# Minibinder mutations against a Paracoccus DUF2218 domain-containing protein

Target: MQSSADFPTTRGAQLMQTLAKHFGHKIPVEIADDRAVISFDFGDALAETTEAGLRLQVTGKDAEAVRKLADVVESHLLRFAHREEPKPLEWTRPA

Starting binder: SPERRAAIRRRLAIILSMIRNLPDDLEIFPPETEEEYRRFYEEKERELEELLEGVPEEYVPRLRALFEDRMERERRRLEEARQ

Predicted starting complex, target first:
């Protein structure tokens, strides 16, 4: 079951790296050129750079895991990007 | 100005989201000792103070109180889980 959101930013690659480094202290993170996969016990988060900024995707076993992951990822992303005065992310309905 | 008010509302939402997410952060990064908990607390306090920059001073005491109340509740919960 997955949910995704787009985050407009001029700092997509930098924010992707910041997310990856933050979680990578304690949990497995895989970094490629334009994406990072963060492997939580309760699911996976993907952060991928795009032309407009970042795409986020969370995957979990059920809707509760997906909502928890989306909330965790969004909370951290918006804090790291707070100087951009970001709006809340619009997550797709879990499917 | 409407733009300044909207920016303040968004910053407040980020702060409240941080406080709401503290239990999940502790689940992901569980402290095993009192010292690890204190370091976690200090890191989150620093993040809160950074986010409070530019927030009208009238909101600051309540936001700090919410943070402290949540951290104290999570501290008690972690102590109970160790027993």
């Amino acid at each position: 079951m997955q949910s995704s959101a787009d985050f407009p930013t001029t700092r997509g690659a930098q924010l992707m790296q910041t997310l990856a480094k933050h979680f990578g202290h304690k949990i497995p993170v895989e970094i490629a050129d334009d994406r990072a996969v963060i492997s939580f016990d309760f699911g996976d988060a993907l952060a991928e750079t795009t032309e407009a900024g970042l795409r986020l995707q969370v995957t979990g076993k059920d809707a509760e895991a997906v909502r928890k992951l989306a909330d965790v990822v969004e909370s951290h992303l918006l804090r790291f990007a707070h100087r951009e005065e970001p709006k809340p992310l619009e997550w797709t309905r879990p499917a | 100005s409407p733009e300044r008010r909207a920016a303040i509302r968004r910053r407040l939402a980020i702060i409240l989201s941080m406080i709401r997410n503290l239990p999940d952060d502790l689940e992901i990064f569980p402290p095993e000792t009192e010292e690890e908990y204190r370091r976690f607390y200090e890191e989150k306090e620093r993040e809160l103070e950074e986010l409070l920059e530019g927030v009208p001073e009238e909101y600051v005491p309540r936001l700090r109180a919410l943070f402290e109340d949540r951290m104290e509740r999570e501290r008690r919960r972690l102590e109970e889980a160790r027993q």

Every structure and binding outcome here is computed rather than measured.

## Trial 1: L78→I

Problem: Does the binder's L78→I variant bind more tightly or more loosely than the starting design, our first incumbent?

Solution: Neither; predicted binding is about the same. Binder position 78, in helix 3, makes no steady target contact with either side chain. The incumbent stays.

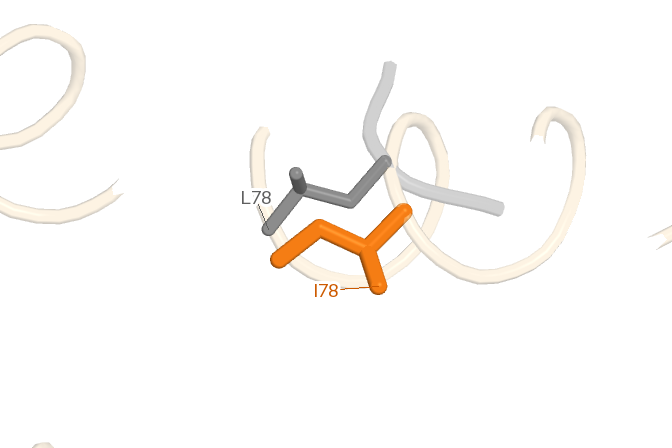
L78→I, with the old side chain gray and the new orange; target residues, blue elsewhere, are too distant to draw. These views use one predicted model apiece and draw its polar contacts as dashes; only those that persist from model to model count as bonds in the text.

## Trial 2: L51→V

Problem: Would the binder bind better or worse after L51→V?

Solution: Far worse, by prediction, with no reliable binding pose. L51, in helix 2, rests against target R79 and H82; the shorter valine may not reach them.

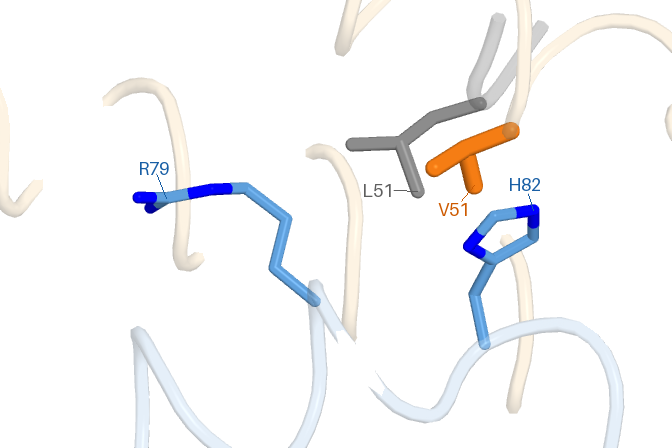
L51→V beside target R79 and H82.

## Trial 3: S17→T

Problem: Does S17→T improve binding?

Solution: No, a large regression is predicted, and the pose becomes uncertain. S17, in helix 1, hydrogen-bonds to target S75. Threonine keeps the hydroxyl, so its extra methyl perhaps crowds the site.

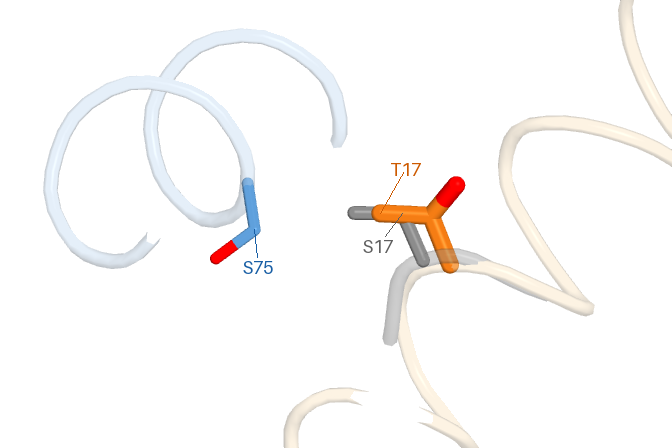
S17→T beside target S75.

## Trial 4: R10→A/I14→S/F29→A

Problem: Does R10→A/I14→S/F29→A reduce the binder's hold?

Solution: Yes, the predicted hold falls sharply, leaving no dependable pose. Along helix 1, R10 touches target K87 and hydrogen-bonds to the E85 backbone; I14 meets target L78, R79, H82 and P86; F29 meets target H22, F23 and K26. Smaller side chains probably forfeit this packing, though their individual effects are unresolved.

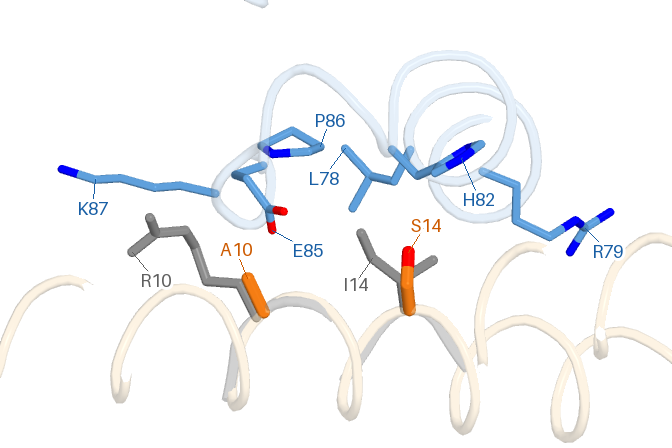
I14→S and R10→A overlaid on the earlier pose, near target L78, R79, H82 and E85–K87.

## Trial 5: R10→H/M18→K/E50→L

Problem: What happens to binding with R10→H/M18→K/E50→L?

Solution: It gets much weaker in the model, which finds no convincing pose. Besides replacing R10, this puts a positive charge where M18 lies against target R79, and removes the acid pairing E50 with target R83. Any of these could contribute.

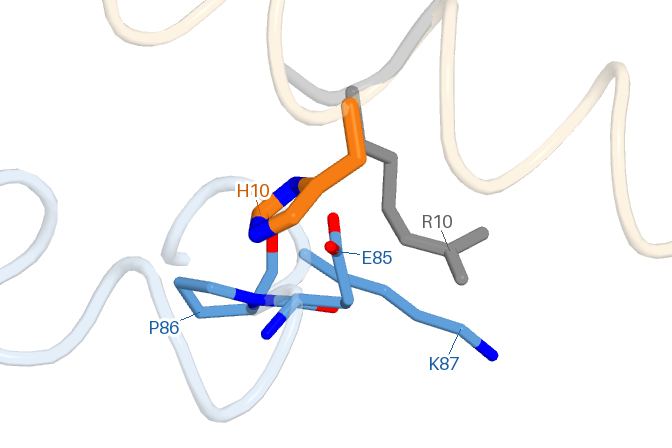
R10→H overlaid on the earlier pose, near target E85, P86 and K87.

## Trial 6: D24→I/E45→R

Problem: Could D24→I/E45→R give a tighter hold?

Solution: Yes, a tighter hold is predicted. D24, in helix 1, touches target V72 but sits near the like-charged D71. Isoleucine removes that repulsion and packs against target K68 and V72. This plausibly explains the gain, although E45→R, without steady target contact, is not tested separately. Both mutations enter the incumbent.

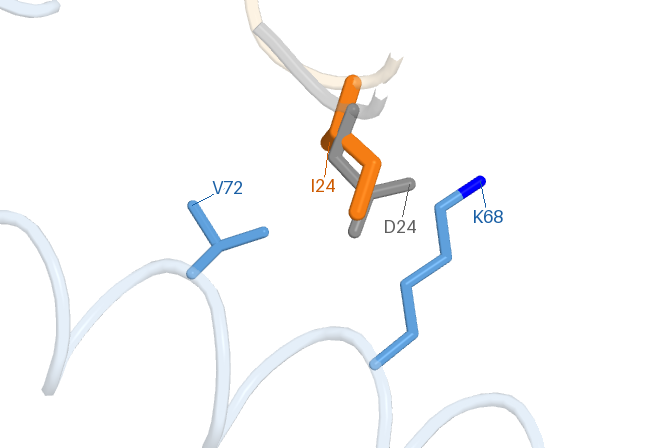
D24→I beside target K68 and V72.

## Trial 7: L78→I

Problem: On the new incumbent, does L78→I tighten or loosen binding?

Solution: Neither; computed binding is again similar. The position still has no steady target contact, and binder I14 loses its contact with target H82 at no evident cost. Leucine stays.

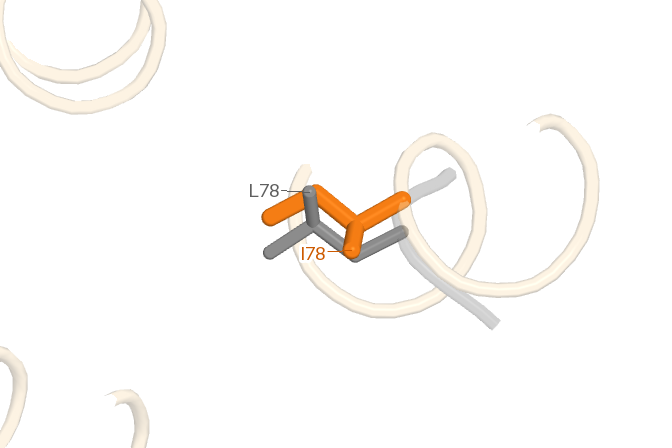
L78→I, with no target residue close enough to draw.

## Trial 8: I24→F/P30→R/E68→R

Problem: Would the binder bind better or worse after I24→F/P30→R/E68→R?

Solution: Better, as modelled. F24 keeps the contacts with target K68 and V72 and also reaches F40 and F42, an aromatic patch well suited to its ring. Binder S17 and N21 gain hydrogen bonds to target S75, while binder E27 loses its salt bridge to target K68. Neither new arginine steadily touches the target, so F24 is the likeliest cause, though it is not isolated. All three mutations carry forward.

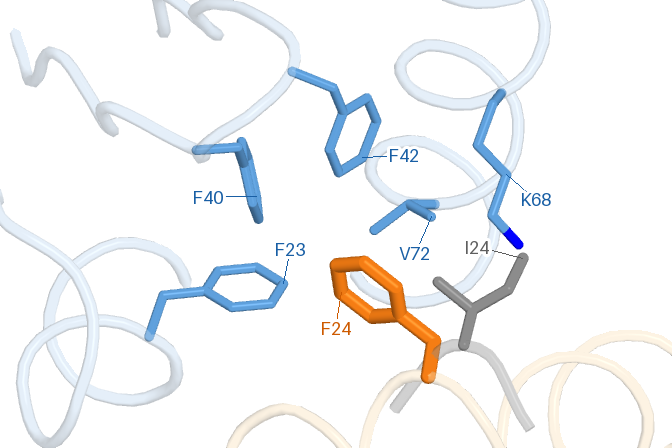
I24→F among target F23, F40, F42, K68 and V72.

## Trial 9: S17→P

Problem: Is S17→P an improvement?

Solution: No, predicted binding is far worse. Serine bonds to target S75 through both side chain and backbone, whereas proline only grazes it and may distort helix 1. Binder D25 also loses its salt bridge to target R79.

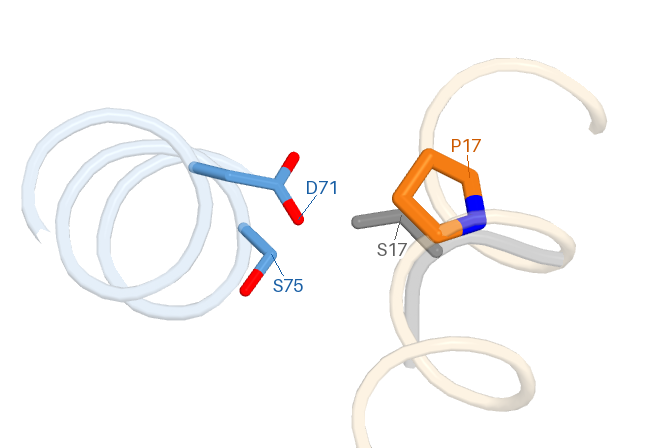
S17→P near target D71 and S75.

## Trial 10: R10→E/D25→R/F29→Y

Problem: Does R10→E/D25→R/F29→Y weaken the hold?

Solution: Yes, the computed hold is greatly reduced, with no trustworthy pose. D25 hydrogen-bonds to target H76 and pairs with R79, which an arginine would probably repel. However, binder position 10 also reverses charge and the ring at 29 gains a hydroxyl, so the cause is unsettled.

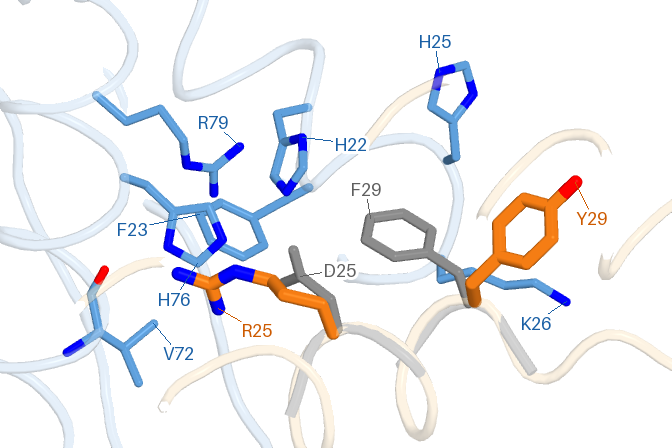
D25→R and F29→Y overlaid on the earlier pose, near target H22, K26, H76 and R79.

## Trial 11: R20→H/I28→W

Problem: What does R20→H/I28→W do to binding?

Solution: Predicted binding gets much weaker. R20 forms a salt bridge with target D71, which the shorter, mostly neutral histidine scarcely reaches. I28 touches target K26 and I27; tryptophan packs against F23, I27 and F40 and hydrogen-bonds to the K26 backbone. The lost bridge may outweigh these gains, or the bulky ring may itself fit poorly.

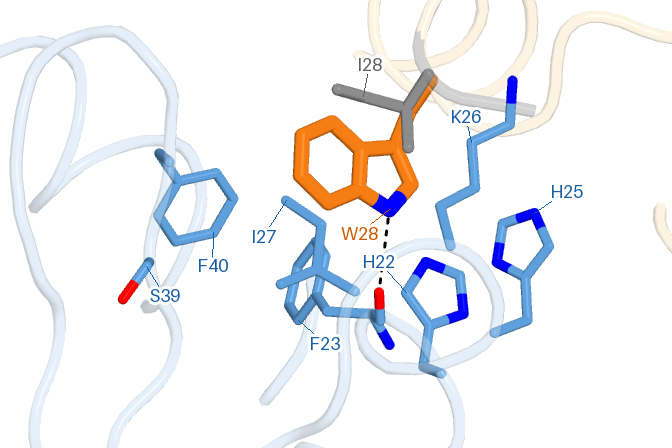
I28→W among target F23, K26, I27 and F40.

## Trial 12: R10→Q/L51→I

Problem: Could R10→Q/L51→I tighten the hold?

Solution: No, a looser hold is expected. I51 preserves leucine's contacts with target R79 and H82, but Q10 only brushes target E85–K87, and binder R11 loses its hold on target H82. This suggests position 10 as the cause without isolating it.

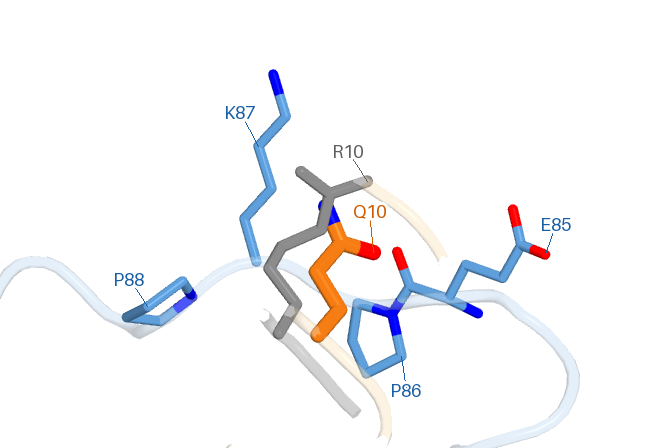
R10→Q near target E85–P88.

## Trial 13: R10→I/S17→D/E47→Y

Problem: Does R10→I/S17→D/E47→Y bind more tightly or more loosely than the incumbent?

Solution: Far more loosely, by prediction, with no credible pose. The mutations shorten the side chain resting on target K87, put a charge against target S75, and remove E47's salt bridge to target R79. Each is a plausible liability.

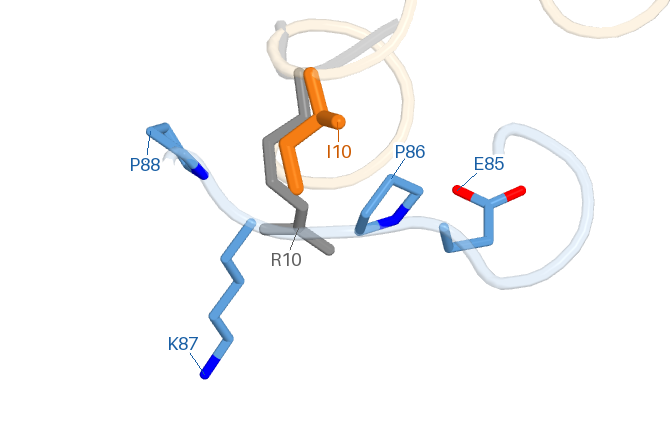
R10→I overlaid on the earlier pose, near target E85–P88.

## Trial 14: I14→S/N21→R

Problem: After I14→S/N21→R, would the binder bind better or worse?

Solution: Much worse in the prediction, and the pose is unresolved. Serine probably cannot replace I14's hydrophobic packing against target L78, R79 and P86. Arginine may also be too long where N21 hydrogen-bonds to target D71 and S75.

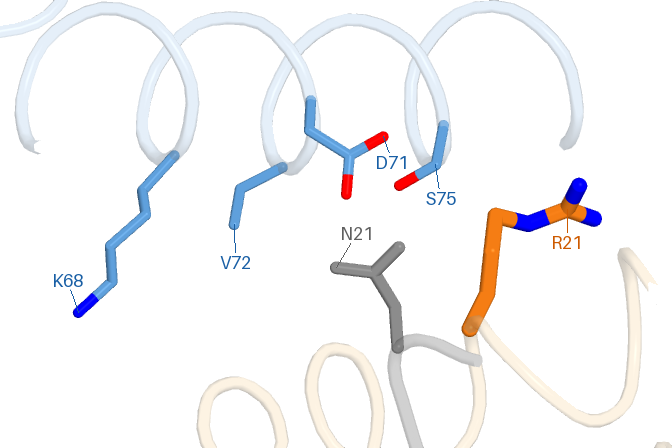
N21→R near target K68, D71, V72 and S75.

## Trial 15: R10→K

Problem: Does R10→K represent an improvement?

Solution: No, a regression is predicted. Lysine keeps the charge but only skims target E85–K87, and binder R11 loses its hydrogen bond to the target H82 backbone. Arginine's reach and flat tip seem to matter beyond charge alone.

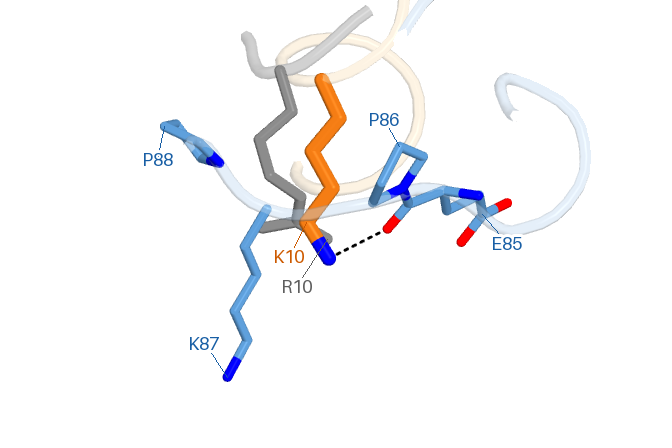
R10→K near target E85–P88.

## Trial 16: R10→Y

Problem: Does R10→Y reduce the hold?

Solution: Yes, the modelled hold drops steeply, and no reliable pose emerges. A rigid, uncharged ring apparently cannot substitute for the flexible arginine lying against target K87.

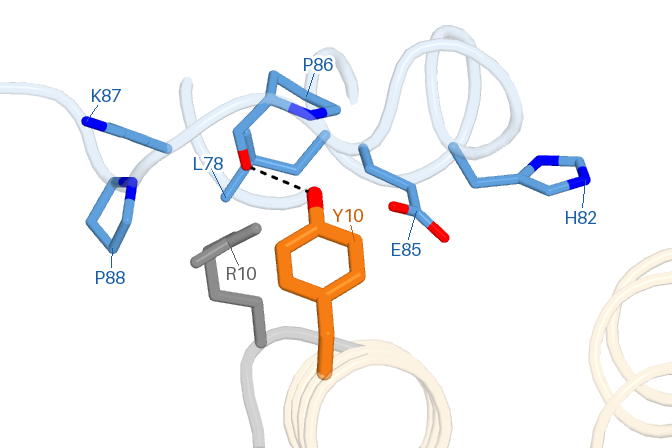
R10→Y near target L78, H82 and E85–P88.

## Trial 17: F24→D/F29→M

Problem: What happens with F24→D/F29→M?

Solution: Binding is predicted to weaken greatly. Aspartate gives up target F40 and F42 and hardly meets K68 or V72. Methionine keeps target K26 but loses H22 and H25. Binder D25's salt bridge to target R79 also disappears. Losing either ring's packing could contribute.

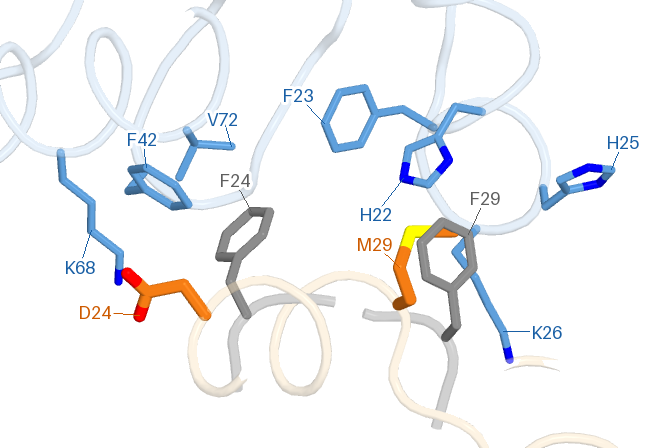
F29→M and F24→D near target H22, H25, K26, F42, K68 and V72.

## Trial 18: K44→L

Problem: Could K44→L give a firmer hold?

Solution: Yes, the computed hold is firmer. K44, in helix 2, places a positive charge near target R79. Leucine makes only glancing contact there, so relief of repulsion is the likely reason. Binder F29 also gains contact with target F23, while binder L51 loses target R79. The mutation is kept.

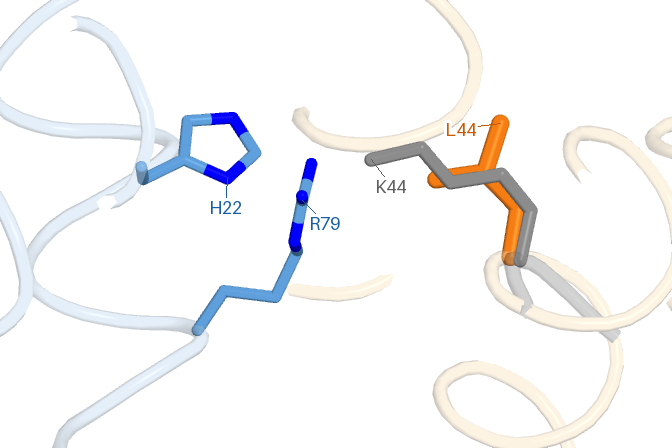
K44→L near target H22 and R79.

## The final design

The best design carries D24→F/P30→R/K44→L/E45→R/E68→R. It is predicted to bind far better than the start, with a confidently modelled interface.

Final binder: SPERRAAIRRRLAIILSMIRNLPFDLEIFRPETEEEYRRFYEELRRELEELLEGVPEEYVPRLRALFRDRMERERRRLEEARQ

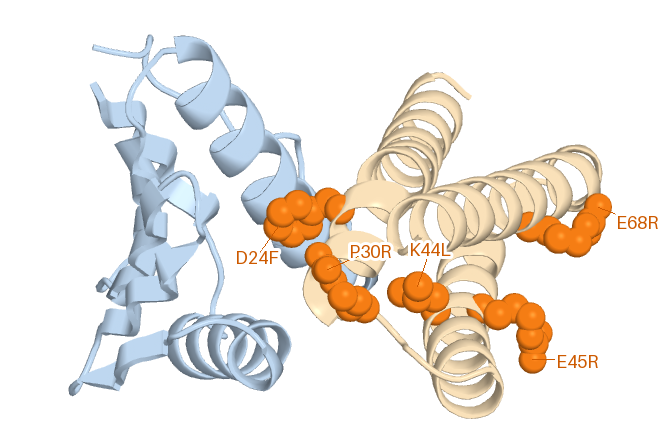
The final complex, with the target pale blue, the binder pale orange and the mutated side chains as orange spheres.

## What this target wants

The predictions favor an interface carried mainly by binder helix 1. Single mutations support arginine at 10, against target K87, and a small serine at 17, bonding to target S75. In helix 2, they favor leucine over valine at 51, beside target H82, and leucine over lysine at 44.

Combined mutations give less certain support for hydrophobic packing: I14 against target L78, R79 and P86; F24 against target F40, F42 and V72; and F29 against target H22, F23 and K26. They likewise suggest keeping binder R20 and N21 facing target D71, and the binder's acids D25 and E47 facing target R79.

The predictions disfavor positive charge near target R79, an acid at binder position 24, smaller side chains at the packing sites, and even conservative replacements of binder R10 or S17.